Student: The surface this antibody Fv covers is a patch of strands and loops on a serine/threonine protein phosphatase from Actinomycetota.

The target is: MNPDWTPHRRDDGELLGWIRPEGSGWVAVDLLGHDMTEPVEWLDAEEALEARGLGWLAEKWMLEREGAAPLAVRLVEVTPERIVVKSEDFGAIDAPLRTYELGWPAPAALRLRAPEDTPLTF

The starting binder is: VH: EVQLVQSGAEVKKPGASVKVSCKASGYTFTDYLMHWVRQAPGQGLEWIGYIYPYNGDTTYRRKFQGRVTMTADTSTSTVYMELSSLRSEDTAVYYCARELDSSFALDYWGQGTLVTVSS VL: DVQVTQSPSSLSASVGDRVTITCRSSQSEQIKPDPKGISWYLHKPGKAPQLLIYEASKRASGVPDRFSGSGSGTDFTLTISSLQPEDFATYYCQQEYLGVFTFGQGTKVEIK

Backbone model:
Amino acid sequence: MNPDWTPHRRDDGELLGWIRPEGSGWVAVDLLGHDMTEPVEWLDAEEALEARGLGWLAEKWMLEREGAAPLAVRLVEVTPERIVVKSEDFGAIDAPLRTYELGWPAPAALRLRAPEDTPLTF
Amino acid sequence: EVQLVQSGAEVKKPGASVKVSCKASGYTFTDYLMHWVRQAPGQGLEWIGYIYPYNGDTTYRRKFQGRVTMTADTSTSTVYMELSSLRSEDTAVYYCARELDSSFALDYWGQGTLVTVSS
Amino acid sequence: DVQVTQSPSSLSASVGDRVTITCRSSQSEQIKPDPKGISWYLHKPGKAPQLLIYEASKRASGVPDRFSGSGSGTDFTLTISSLQPEDFATYYCQQEYLGVFTFGQGTKVEIK
């Protein structure tokens, strides 16, 4: 973690992300390590993190991959050391072989599920 | 004993479709992924995709996306692979294979089905 | 695309020889490799492939002790400690990566 980044926590102590300097302004950085804002004033960066909260991490995600259609995943662990996802293609067996460790920041291949990702035919 | 028994050889013309069956026995059909793998003459093994019979979820290799459809019939413990818009390059032996308990390894294989595509 | 490259493509050997086949897998620098996705198969013409090794180093049921697997990162090996007449075949490594399965191009082991 870059020491210039300031962690920002909600009143209940939960980490929402970081605020980093850039030029004369501040950039809000989400828990996946991605910039949420252009350089803005400090309070605006805080408000961006507060407004987003944590619920978005529990959404359905897709992982783009080479050689096949995107993989449906959920986030299991999100830290600056690693991001761990679990495939939703498999309803069985506990084995860690169905979880995947991604780097931090999250790769561009990890994206929110969009309407076109849902099968429309029967 | 685990067995995967495939349907017989097929001869098809370019542009047609083929549907190969794979009947499983000796294990709980819905607990294991079923893969399809082919080998064209003089070539190596090529993975096509898999189906999870429990819920019908599939993953296909991108080159087959749009041409392959895998289905499972739990009442007969049978998986089907249909390949459409056949070309001569699709001439191959097609295998079904069971994935060992989420180990990413294919432990039991069907006997293979030769599909010949010729004009 | 994920690539799986075997070396050598073919080799000639005598009964009793030690044979080593290598498998190199590619991966995204942002996604860590998992050796549990590496398997090895034996394939003879007219027969179905046979699983030899899974999770990089675990011997499948009924596979003789002369077969062993090792490796880490992107480099994996299959070793046959003392080649037997029934071992002349084509060998394939296979990698799983994000639910996509890729076979190497194969290594043909021929009698010398």

How should I read the results?

Tutor: Every structure and binding outcome here is a computer prediction, not a measurement. HC and LC mark the binder's heavy and light chains, each numbered sequentially. Residues without a prefix belong to the target.

Student: Suppose LC P33→Y were introduced into CDR-L1. The starting design has no reliable placement, so the proline's contacts are unknown. What would happen to binding?

Tutor: It would likely improve. The tyrosine rests against Y100, suggesting an aromatic anchor, though removing proline may also free the loop. This mutant becomes the working design.

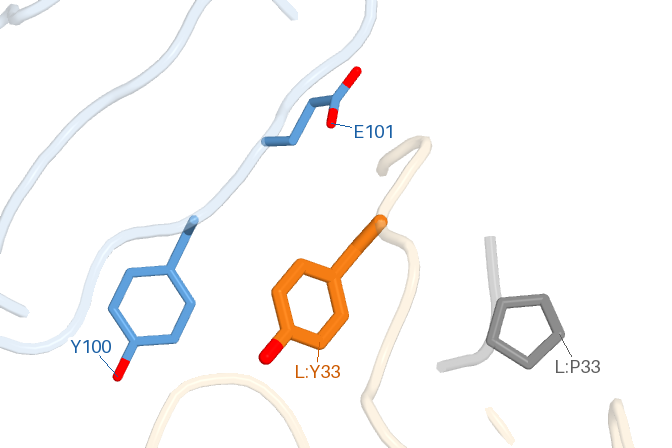
LC P33→Y near Y100 and E101, with the old binder overlaid on the new pose, the old side chain gray, the new orange and target residues blue. Here and below, any dashes link polar atoms that lie close in one sampled model; the discussion ignores those that don't recur across predictions.

Student: Is binding preserved, improved, or reduced following HC D31→Y/LC V100→L? The CDR-H1 aspartate has no consistent partner, and the CDR-L3 valine grazes the R65–A68 loop.

Tutor: Improved, by prediction, so both edits are kept. The tyrosine meets D94, and the leucine settles against R65, G67 and A68. Removing an acid near D94 or filling space beside the loop could help, but this mutant cannot separate them.

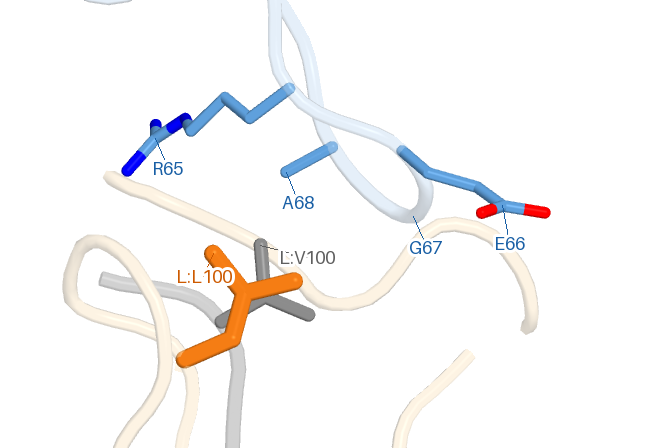
LC V100→L beside R65, E66, G67 and A68.

Student: Is the binder improved by LC Y33→L/LC G99→D? The tyrosine lies against Y100, while the CDR-L3 glycine skims R65, R98 and Y100.

Tutor: It appears not. Predicted binding is far worse, and no reliable pose remains. The lost ring, an acid crowded into the glycine's place, or both could be responsible.

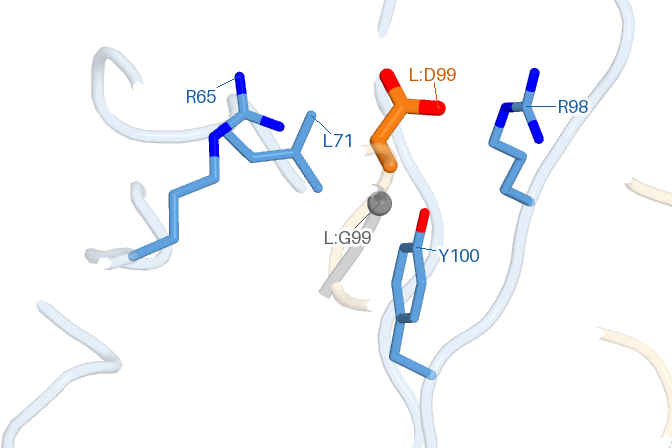
LC G99→D with R65, L71, R98 and Y100.

Student: LC Q30, in CDR-L1, hydrogen-bonds to E66. What would LC Q30→K do to binding?

Tutor: Probably very little. Despite its opposite charge, the lysine forms no lasting contact with E66, so the hydrogen bond seems dispensable. The working design keeps glutamine.

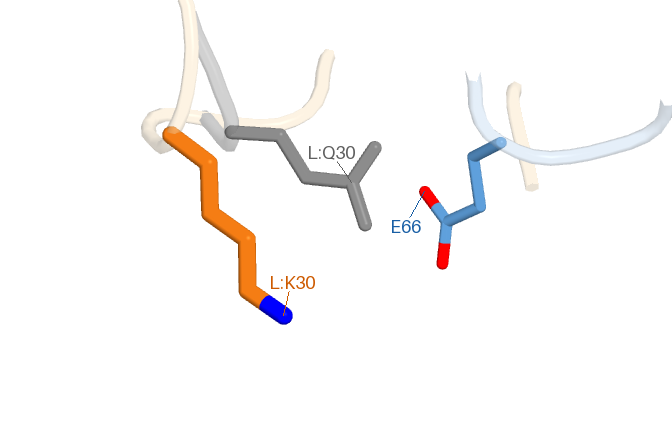
LC Q30→K near E66.

Student: Nearby, LC K32 leans on G103. Is binding preserved, improved, or reduced following LC K32→Q?

Tutor: Preserved, in the model. Glutamine also reaches G103, suggesting that this contact needs no positive charge. The edit is not adopted.

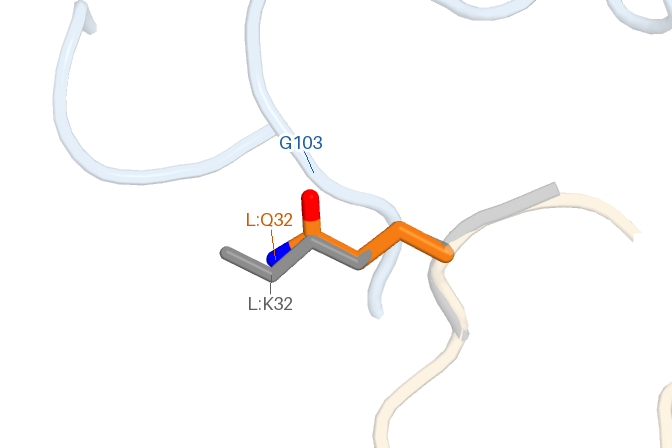
LC K32→Q beside G103.

Student: Does HC Y31→S/HC F104→D improve the binder? The tyrosine contacts D94, and the CDR-H3 phenylalanine lies against R98 and Y100.

Tutor: Apparently not; predicted binding worsens. The serine only brushes P96. The aspartate forms a salt bridge with R98 but leaves Y100, and LC D34 loses its backbone hydrogen bond with E101. Either edit might carry the cost.

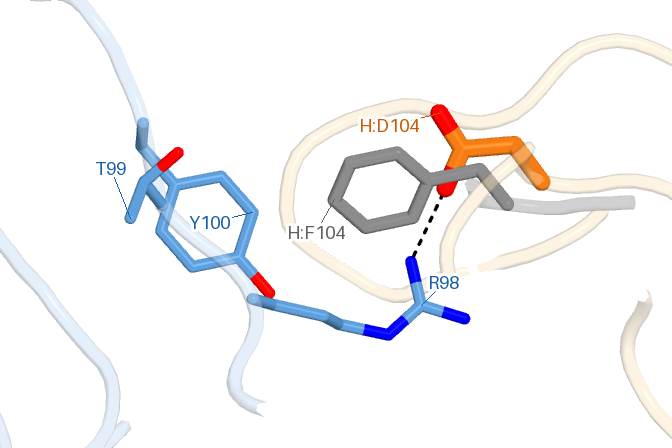
HC F104→D in the double mutant, with R98, T99 and Y100.

Student: Suppose HC F104→D alone replaced that ring on R98 and Y100. What would happen?

Tutor: Binding would probably weaken, so this edit is enough to do harm. The same salt bridge appears and the same backbone bond goes. Pairing charges with R98 seems a poor substitute for a ring spanning both residues.

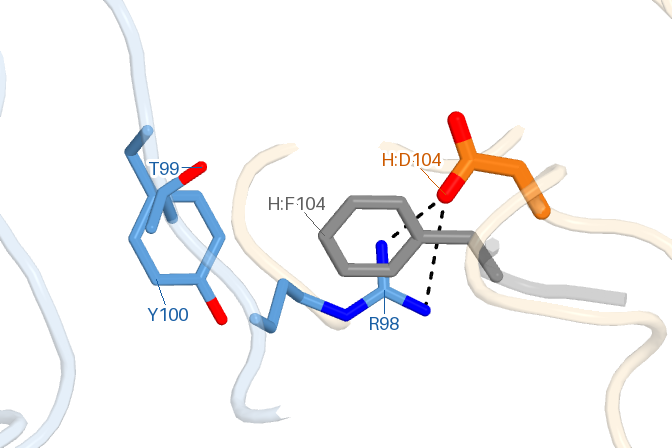
HC F104→D alone, with R98, T99 and Y100.

Student: HC D57, in CDR-H2, just reaches E88. Is binding preserved, improved, or reduced following HC D57→G?

Tutor: Improved, as modelled. The glycine lightly contacts L120, T121 and F122. HC L33 and HC Y50 now press against F122, and HC Y50 hydrogen-bonds to its backbone. Removing the side chain plausibly makes room for the target's tail and may ease repulsion from E88. This edit joins the working design.

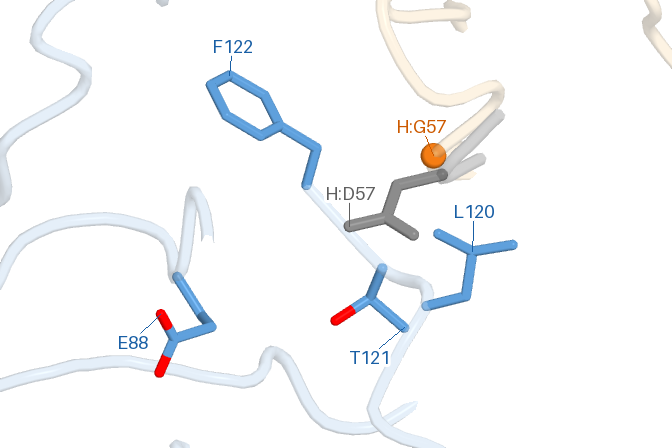
HC D57→G with E88, L120, T121 and F122.

Student: Is the binder improved by HC Y54→N/LC G99→F? The CDR-H2 tyrosine sits on A92, and the glycine skims R65, R98 and Y100.

Tutor: It appears not; computed binding falls sharply. The asparagine scarcely reaches A92. The phenylalanine contacts L71, S87, R98, Y100 and F122, but HC F104 loses Y100 and HC L33 loses F122. The new ring may displace useful contacts, although neither edit is isolated.

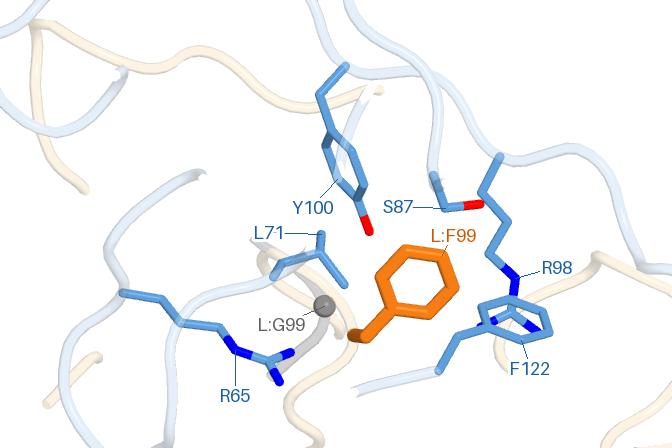
LC G99→F among R65, L71, S87, R98, Y100 and F122.

Student: Suppose HC F104→E replaced the ring lying against R98 and Y100. How would binding respond?

Tutor: It would probably weaken. Glutamate only grazes R98, and the backbone bond between LC D34 and E101 disappears again. As with aspartate, an acid seems unable to replace the ring's broad nonpolar face.

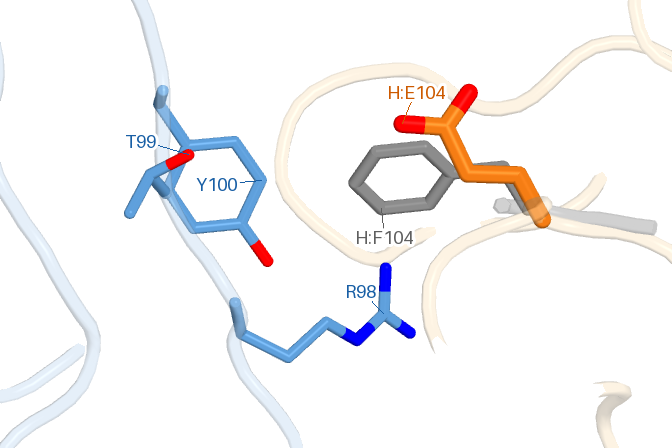
HC F104→E with R98, T99 and Y100.

Student: HC Y52, in CDR-H2, nestles against A95, P96 and F122. Is binding preserved, improved, or reduced following HC Y52→F?

Tutor: Preserved, by prediction. Phenylalanine holds the same partners, so the ring probably matters more than the hydroxyl. Tyrosine stays.

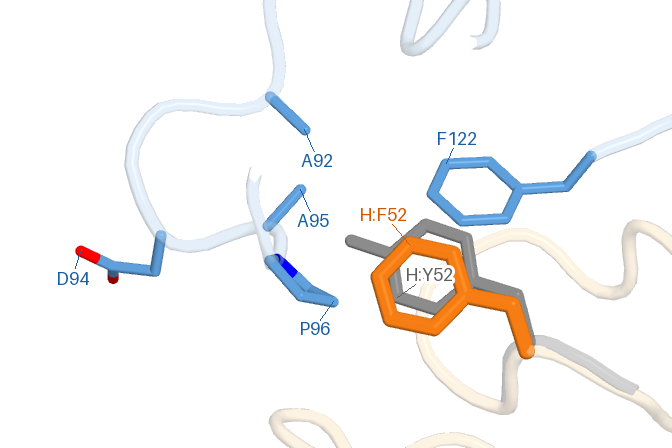
HC Y52→F near A95, P96 and F122.

Student: Is the binder improved by HC G57→R, where glycine lightly contacts L120, T121 and F122?

Tutor: It appears not; modelled binding worsens, although arginine lies against F122. Glycine outperforms both an acid and a base here, which suggests that space or backbone freedom matters more than charge.

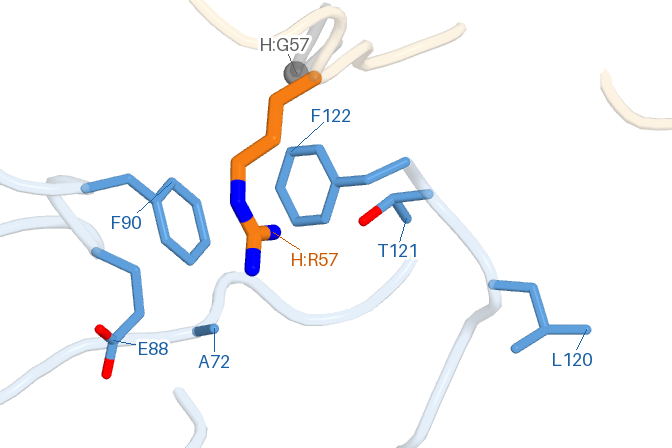
HC G57→R with E88, F90 and L120–F122.

Student: HC Y31 rests on D94. What would happen with HC Y31→R?

Tutor: Probably little change in binding. Arginine keeps that contact and adds a salt bridge, whose benefit may be offset by the cost of shedding water. The working design retains tyrosine.

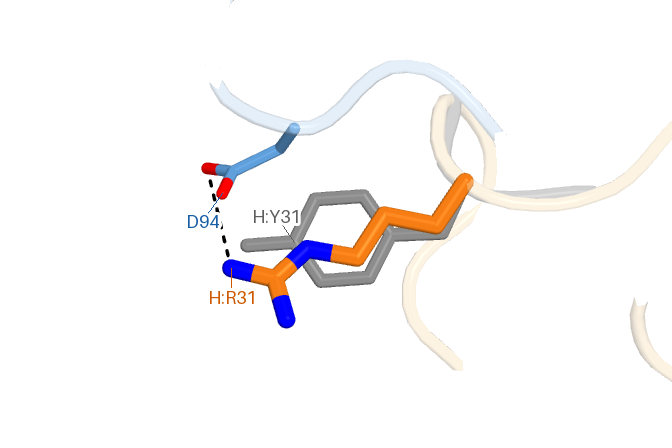
HC Y31→R beside D94.

Student: Is binding preserved, improved, or reduced following HC Y54→F, at the contact with A92?

Tutor: It is predicted to be preserved. The ring still covers A92, so this hydroxyl also looks optional. The edit is not carried forward.

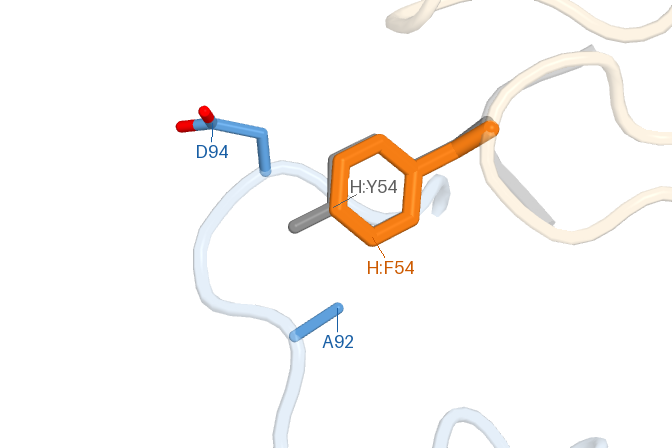
HC Y54→F near A92 and D94.

Student: HC E99, in CDR-H3, forms a salt bridge with R98. Does HC E99→D improve the binder?

Tutor: Apparently not; expected binding weakens. Aspartate has the same charge but makes no stable target contact. One methylene shorter, it probably cannot reach R98.

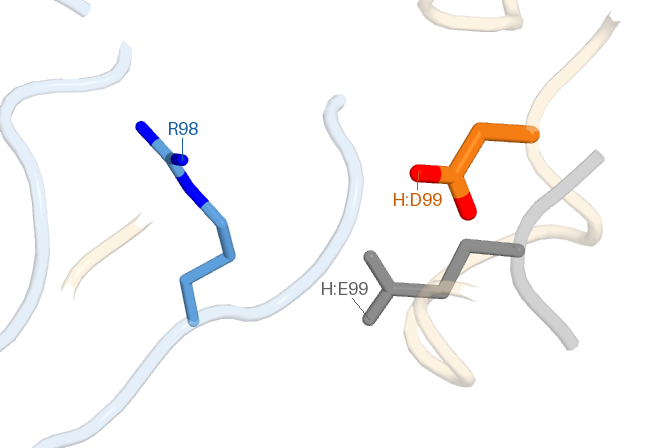
HC E99→D near R98.

Student: Suppose LC L100→V/LC F101→L were introduced into CDR-L3. LC L100 contacts R65, G67 and A68, while LC F101 has no regular target partner. What would happen to binding?

Tutor: Probably little change at all. The valine only brushes the loop, and LC L101 stays off the target. This hints that the earlier paired gain owed more to HC D31→Y, though the second edit here leaves doubt. Neither edit is kept.

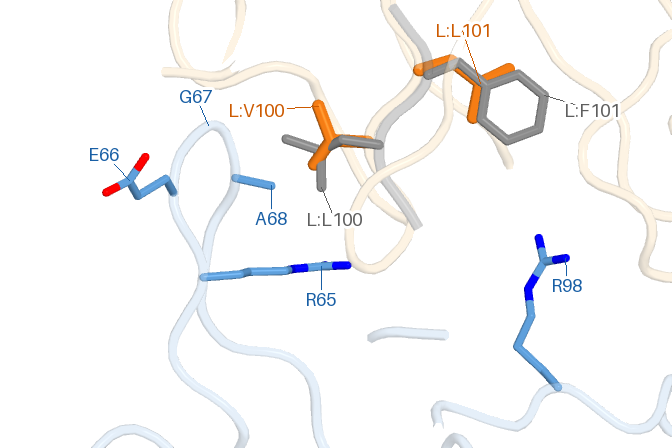
LC L100→V/LC F101→L with R65–A68 and R98.

Student: Which design is best overall?

Tutor: The one carrying HC D31→Y/HC D57→G/LC P33→Y/LC V100→L. Its predicted binding is far better than the starting design's, with moderate confidence in the interface.

Its sequence is: VH: EVQLVQSGAEVKKPGASVKVSCKASGYTFTYYLMHWVRQAPGQGLEWIGYIYPYNGGTTYRRKFQGRVTMTADTSTSTVYMELSSLRSEDTAVYYCARELDSSFALDYWGQGTLVTVSS VL: DVQVTQSPSSLSASVGDRVTITCRSSQSEQIKYDPKGISWYLHKPGKAPQLLIYEASKRASGVPDRFSGSGSGTDFTLTISSLQPEDFATYYCQQEYLGLFTFGQGTKVEIK

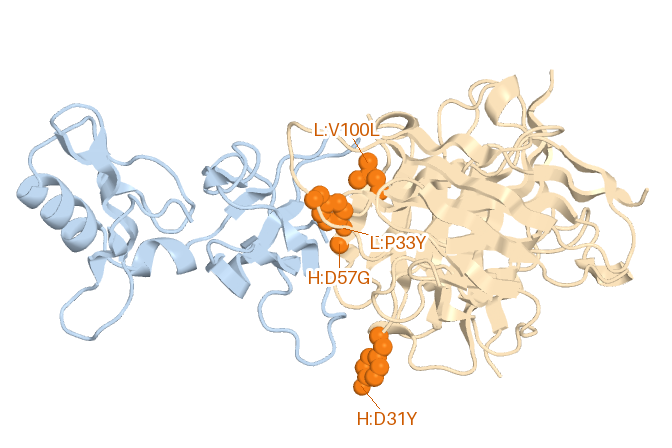
The final complex, with the target pale blue, the binder pale orange and side chains changed from the start as orange spheres.

Student: What does this target want from a binder?

Tutor: The predictions favor rings against the strand bearing R98 and Y100, supplied by HC F104 and LC Y33, with HC E99 long enough to pair with R98. They favor glycine at HC 57, apparently letting F122 settle against HC L33 and HC Y50.

Around that core there is latitude. Tyrosine or phenylalanine serves at HC 52 and HC 54, tyrosine or arginine at HC 31, and glutamine or lysine at LC 30 and LC 32.

The predictions argue against acids at HC 104, a shorter acid at HC 99, and aspartate or arginine at HC 57. LC G99 is safest left alone, although both its replacements came with another edit. A new salt bridge or extra contacts need not help, especially when existing packing is lost.